# Mutating a minibinder against an alphaproteobacterial coiled-coil protein

The target is a small coiled-coil domain-containing protein from Alphaproteobacteria.

Target sequence: MLQLDKEQEAQFGLELATKRQEHADLDAAIHTLTQSQFADRMLVQRLKKRKLALKDRIVQLESFLLPDIIA

Starting minibinder: SNEAIKQLIQAIQIVAGLPPFNTSKELGEAVDELAKTIDELVNSPPSEELKKKALEAVRKVKEIFKKMEVEEIDRRVGVVLASLLEEEIEEN

The two are predicted to dock like this:
Amino acid sequence: MLQLDKEQEAQFGLELATKRQEHADLDAAIHTLTQSQFADRMLVQRLKKRKLALKDRIVQLESFLLPDIIA
Amino acid sequence: SNEAIKQLIQAIQIVAGLPPFNTSKELGEAVDELAKTIDELVNSPPSEELKKKALEAVRKVKEIFKKMEVEEIDRRVGVVLASLLEEEIEEN
């Protein structure tokens, strides 16, 4: 069970906000490229893999920072 | 990798050719310069000079995207792609 001090919490919070923005921006980029119909399928797959990695990190950060309000 | 670099410049070229980006001569010229620099980088033996030149070119493209008179989300699309290319060049 992870116990964070104030500095660690602030740094994880900043990273979480940054990763959420990057994920949203990458999602928009993938949508733009897909709508163009010119994008190579391997290019789109590379971007989706990066987006998935961002989501995995976001979920991890959320687990570090979001208290269990029931427990 | 050189394959990731080639794919990311292709993505930037595609986006730069789409509305609303395609009205900017400045962006088009900077992307063309970037593409030439990338071609030199990936088709030459490793060179810190070519890497530095490519980094300068992608950073110029990123700044142009940031300043464009378009919707915020469109600016962010350009910036995120340029940032990914910059990251790949730095790792080369």

All structures and changes in binding described here are computational predictions, not measurements.

## 1. L84D

L84, in binder helix 4, rests against target R50. When L84D is introduced into the parent (the best design so far), predicted binding is greatly weakened. The variant has no reliably modelled binding mode. Aspartate might seem a natural partner for arginine, but leucine's nonpolar bulk probably matters more here.

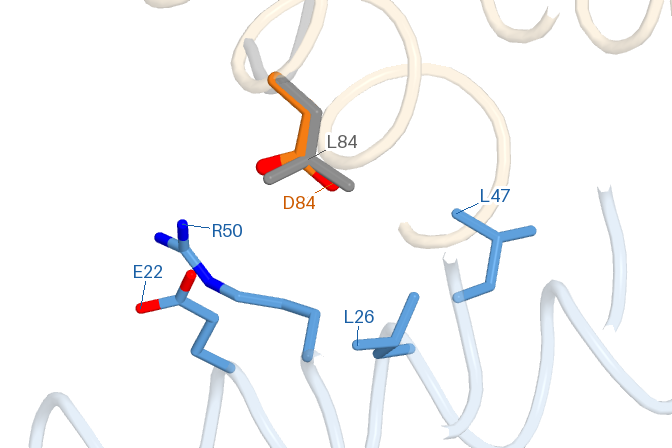
L84D overlaid on the parent's pose near target E22, L26, L47 and R50, with the old side chain gray, the new one orange and target residues blue. Only one of the repeated predictions is pictured each time, with dashes for its possible hydrogen bonds; the text counts only contacts that most of the models share.

## 2. V15I/E71A

Binder V15, in helix 1, touches target L33, while loop residue E71 has no lasting target contact. As a result of V15I/E71A, predicted affinity increases, and this becomes the parent. I15 reaches target T32 as well as L33, and A71 stays out of the interface. The extra methylene plausibly improves packing, though neither mutation is tested alone.

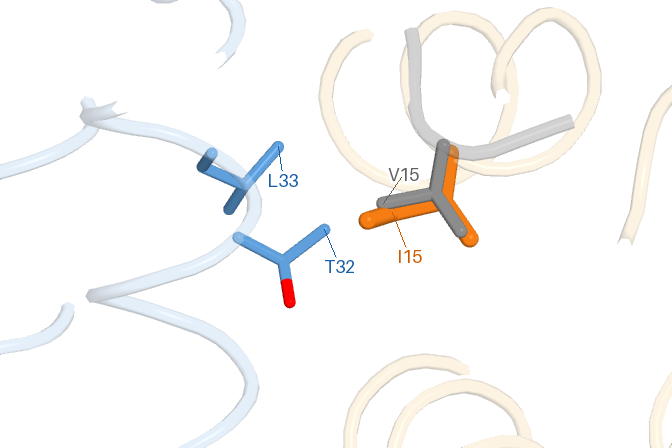
V15I beside target T32 and L33.

## 3. E87G

Binder E87, in helix 4, forms a salt bridge with target R50. In the E87G variant, predicted recognition is far poorer than in the parent. The model cannot place the binder with confidence. Glycine removes the charge pair and may also loosen the helix.

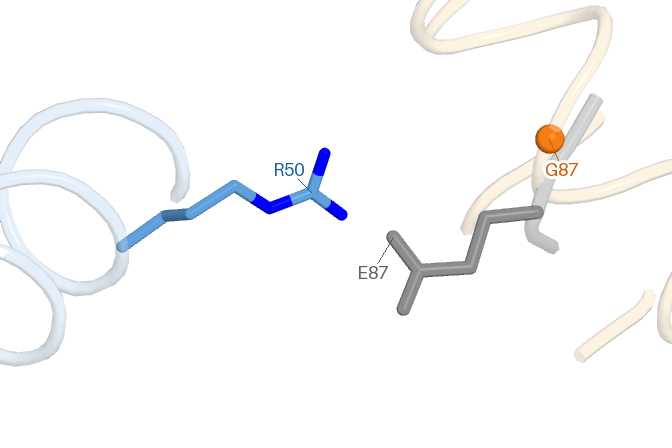
E87G near target R50.

## 4. E87R

The same binder glutamate, the partner of target R50, now becomes arginine. Given E87R, predicted binding drops sharply. Again no dependable pose emerges. Arginine suits a helix but would put like charges together, so the shared problem with E87G is probably the missing negative charge.

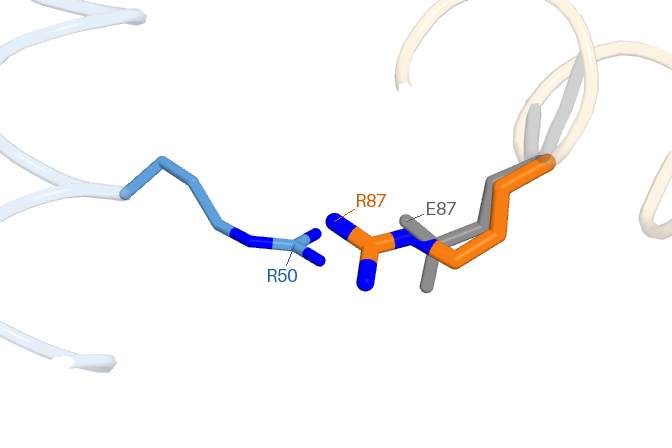
E87R overlaid on the parent's pose near target R50.

## 5. V80I

Binder V80, in helix 4, lies against target D25 and L26. The V80I variant is predicted to bind more tightly than the parent, and it takes over that role. I80 keeps those contacts and adds target E22. A slightly longer aliphatic chain seems to fill the space between L26 and the acidic residues' carbon stems better.

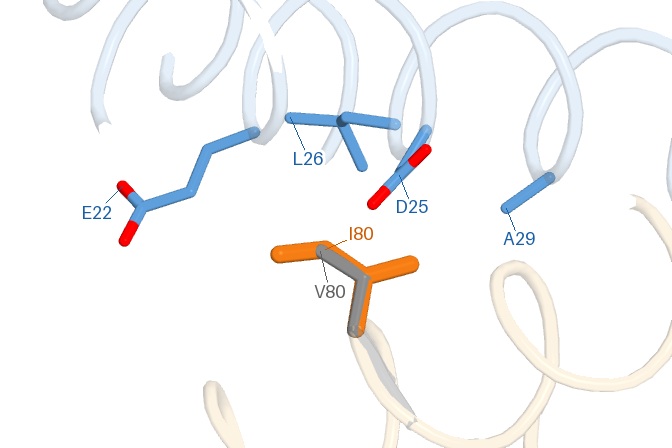
V80I among target E22, D25, L26 and A29.

## 6. I73K

Binder I73, in helix 4, sits against target A28. When I73K is introduced, predicted binding improves, and the mutation is carried forward. K73 only grazes A28, so the contacts don't explain the gain. Lysine may suit a partly exposed position near the target's acidic E22 and D25, but no new salt bridge appears.

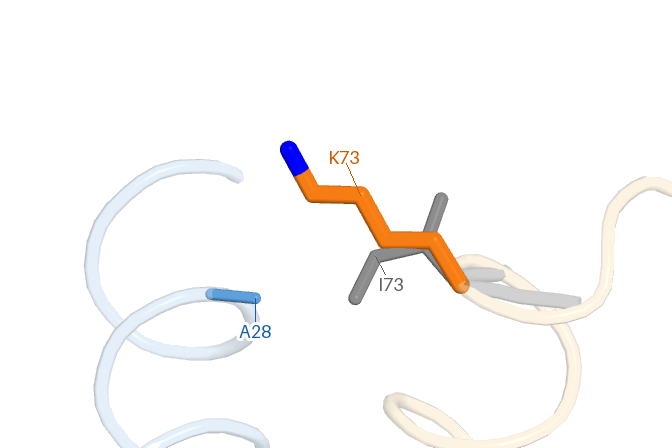
I73K next to target A28.

## 7. A11G

Binder A11, in helix 1, nestles against target L33 and L43. With A11G, predicted affinity holds about level, and the parent is kept. G11 makes only faint contact with those leucines, while binder Q7 picks up target M42 and binder R76 gains a salt bridge to target D25. These additions may offset the missing methyl group.

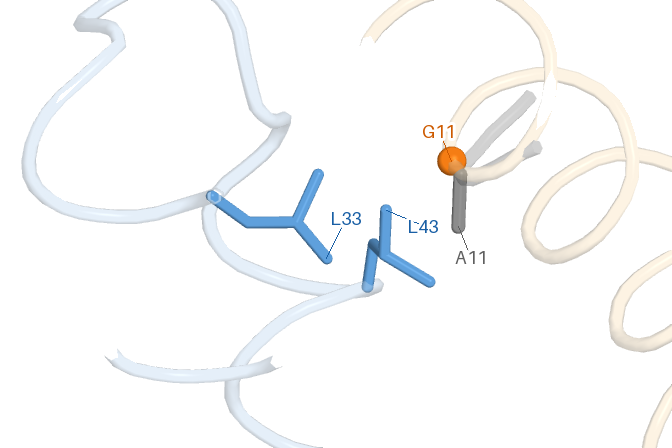
A11G facing target L33 and L43.

## 8. R76Y/E87L

In binder helix 4, R76 lies along target Q21 and D25, and E87 pairs with target R50. In the R76Y/E87L variant, predicted recognition is much poorer than in the parent. No trustworthy complex is modelled. Losing E87's charge could be enough, judging by variants 3 and 4, so the tyrosine's share is unclear.

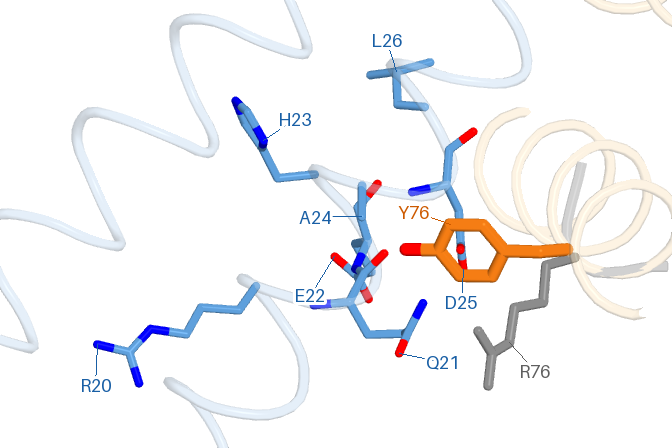
R76Y overlaid on the parent's pose near target Q21, E22 and D25.

## 9. A11M/L18D

Binder A11 faces target L33 and L43, and binder loop residue L18 leans on target S36. Given A11M/L18D, predicted binding falls steeply. The binder's placement becomes uncertain. Methionine may crowd the leucines, and aspartate replaces a nonpolar contact with a charge, but this variant cannot separate the effects.

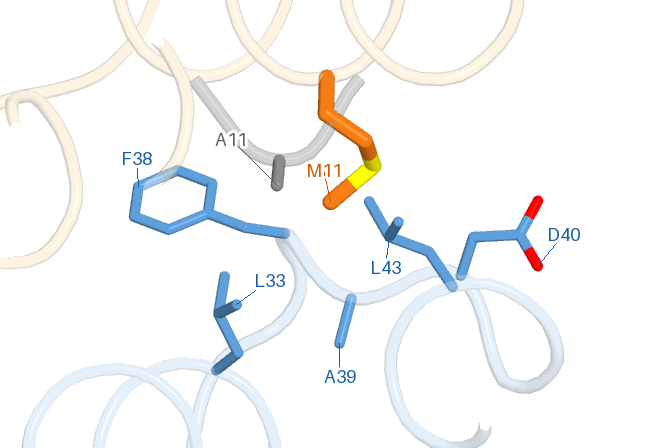
A11M near target L33, F38, A39 and L43.

## 10. Q7T/L18T

Q7, in binder helix 1, contacts target L43 and hydrogen-bonds to R46, while binder L18 meets target S36. The Q7T/L18T variant is expected to bind less tightly than the parent.

T7 still touches L43 and R46 but loses the hydrogen bond, and T18 merely brushes target T32 and S36. Several other contacts shift: binder E3 gains a salt bridge to target R46, for example, while binder E87 loses its bridge to R50. Both threonines may be too short.

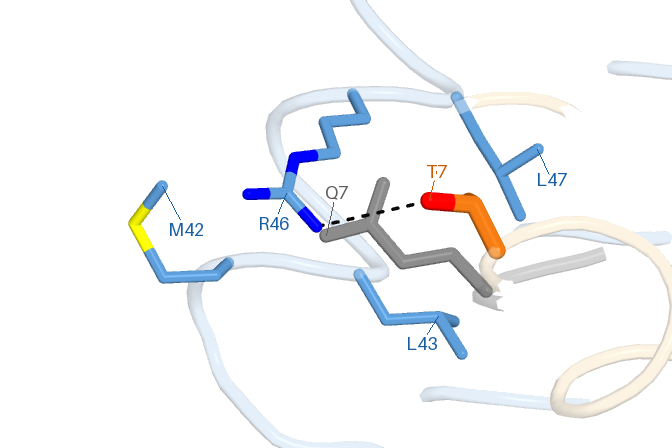
Q7T near target M42, L43, R46 and L47.

## 11. E3K/I80Y

Binder E3, in helix 1, lightly touches target R46, and binder I80 covers target E22, D25 and L26. When E3K/I80Y is introduced, predicted binding is severely weakened. K3 makes no persistent contact. Y80 keeps isoleucine's neighbours and hydrogen-bonds to target R50, but binder L81 loses target L47. Repulsion between K3 and R46 and the ring's bulk could both contribute.

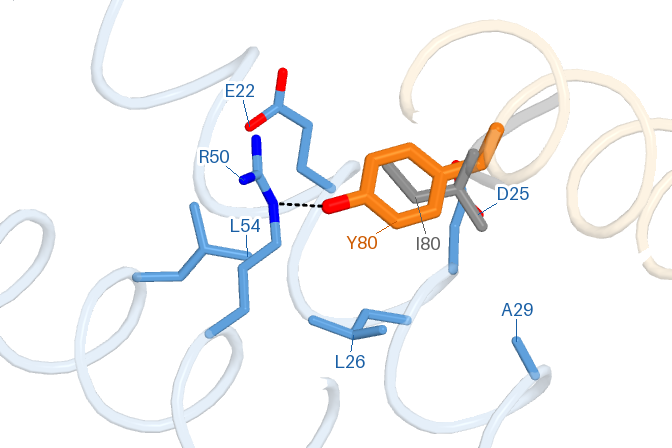
I80Y among target E22, D25, L26 and R50.

## 12. L18D

Here binder L18, which rests on target S36, changes alone. As a result of L18D, predicted affinity decreases. D18 hardly reaches S36, suggesting that leucine's length and nonpolar surface are useful. The loss is smaller than in variant 9, so A11M probably added to the damage there.

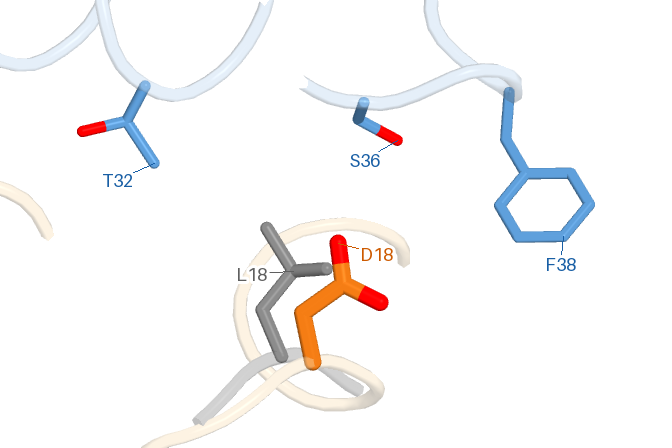
L18D near target T32, S36 and F38.

## 13. R76Y/L84M

Binder R76 contacts target Q21 and D25, and binder L84 contacts target R50. In the R76Y/L84M variant, predicted recognition is far below the parent's. M84 keeps R50 and adds target L47, whereas Y76 keeps only D25. Removing a positive charge beside that aspartate is a plausible cause, although methionine cannot be cleared.

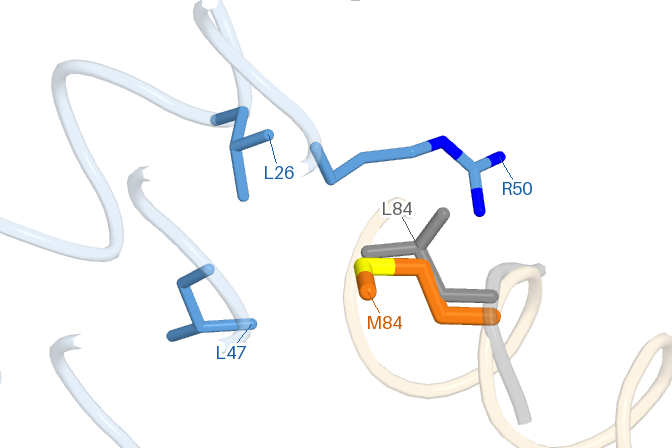
L84M beside target L26, L47 and R50.

## 14. Q7Y/R76Q

Binder Q7 touches target L43 and hydrogen-bonds to R46, while binder R76 spans target Q21 and D25. Given Q7Y/R76Q, predicted binding drops heavily.

Y7 extends to target L47 but forfeits the hydrogen bond, and Q76 loses Q21. Binder A4, A11 and L81 shed contacts, though binder L18 gains target F38 and binder E88 pairs with R50. The ring may disturb the fit, or the lost charge may hurt. Every R76 replacement fares badly, but always alongside another mutation.

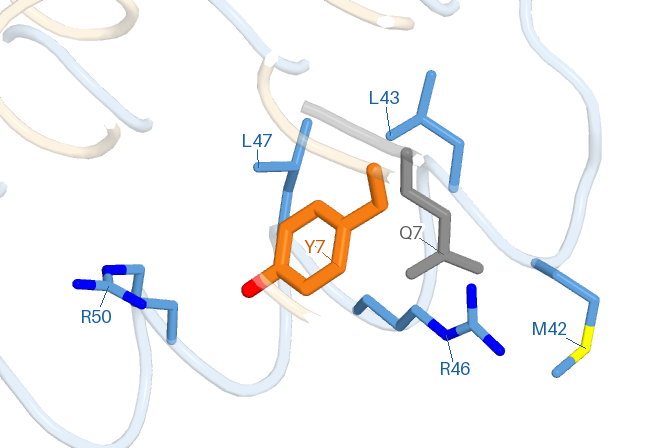
Q7Y near target L43, R46 and L47.

## 15. I14Q

Binder I14, in helix 1, fits against target L33, F38 and A39. The I14Q variant is predicted to bind far less tightly than the parent. Q14 keeps L33 and hydrogen-bonds to the F38 backbone, but gives up packing against F38 and A39. The polar bond apparently cannot pay for the lost hydrophobic contact.

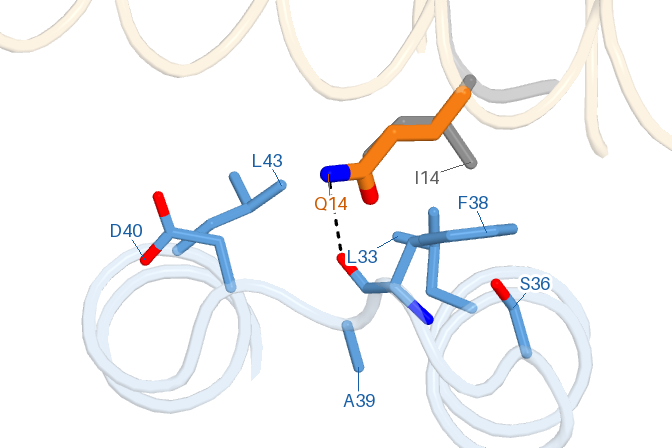
I14Q beside target L33, F38 and A39.

## 16. E3R/A11F

Binder E3 skims target R46, and binder A11 sits against target L33 and L43. When E3R/A11F is introduced, predicted binding is weakened. R3 stays marginal, while F11 adds target V44 and L47. Binder Q10 and K73 gain contacts, but Q7 loses target L43, I14 loses A39 and I80 loses L26. The ring may be displacing its neighbours, and R3 also brings a like charge near R46.

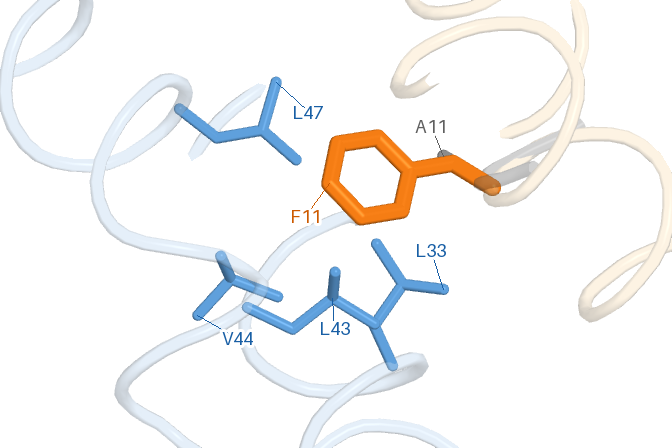
A11F among target L33, L43, V44 and L47.

## 17. I80Y

Binder I80, which contacts target E22, D25 and L26, now changes alone. As a result of I80Y, predicted affinity decreases. Y80 again hydrogen-bonds to target R50 while binder L81 loses target L47, suggesting that the ring is too large for close packing nearby. Variant 11 falls further, which points to an added cost from E3K.

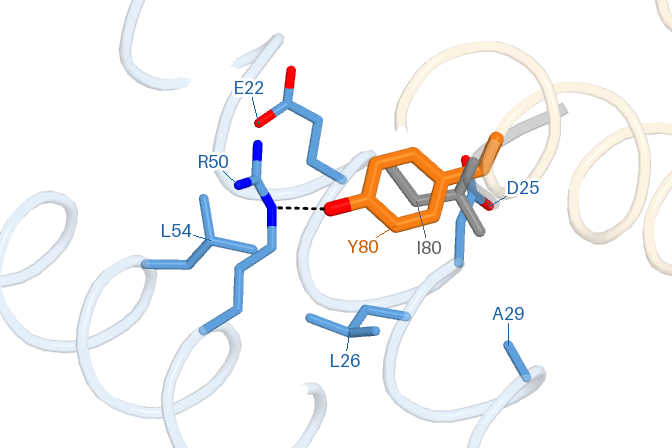
I80Y near target E22, D25, L26 and R50.

## 18. A4Y/I80Y

Binder A4, in helix 1, touches target R46, and binder I80 lies over target E22, D25 and L26. In the A4Y/I80Y variant, predicted recognition is poorer than in the parent.

Y4 adds target L43, and binder Q7 trades packing against R46 for contact and a hydrogen bond with target D40. Binder A11 loses L43, and Y80's hydrogen bond to R50 again comes with L81 losing L47. I80Y could account for the decline, and A4Y does not rescue it.

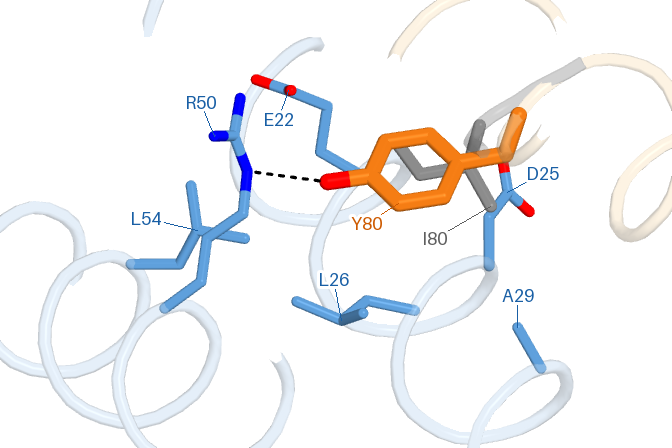
I80Y, in the double mutant, near target E22, D25, L26 and R50.

## What the target wants

The best design is variant 6, which carries V15I/E71A/I73K/V80I. Its interface is modelled with confidence, and it is predicted to bind far better than the starting design.

Final sequence: SNEAIKQLIQAIQIIAGLPPFNTSKELGEAVDELAKTIDELVNSPPSEELKKKALEAVRKVKEIFKKMEVAEKDRRVGVILASLLEEEIEEN

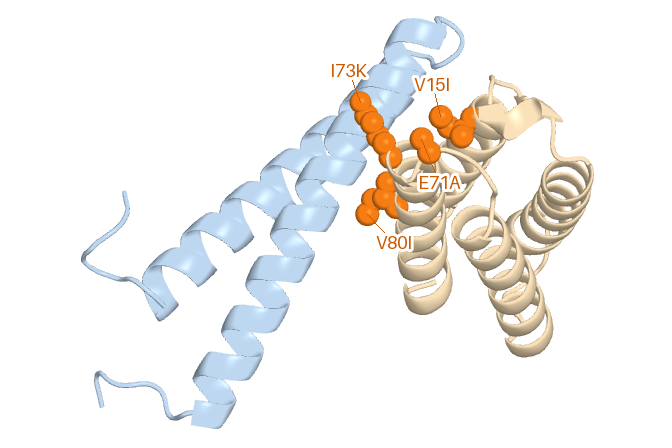
The final complex, with the target pale blue, the binder pale orange and side chains that differ from the start as orange spheres.

On binder helix 1 and the following loop, the predictions favor aliphatic side chains: I14 against target L33, F38 and A39, I15 against T32 and L33, and L18 against S36. They also lean toward a small residue at binder position 11 and toward keeping Q7's hydrogen bond to target R46, though the evidence against other residues there comes from double mutants.

On helix 4, they favor isoleucine at 80, leucine at 84 and glutamate at 87 to pair with target R50. Lysine is preferred to isoleucine at 73, and R76 looks worth keeping beside target D25. Binder V77 and L81, never mutated, complete the nonpolar face against target A28, A29 and L47.

The predictions argue against polar replacements at binder positions 14, 18 and 84, against losing the acid at 87, and probably against a positive charge at 3. Aromatic rings at 4, 7, 11 or 80 add contacts, but every variant carrying one loses others and is predicted to bind less well.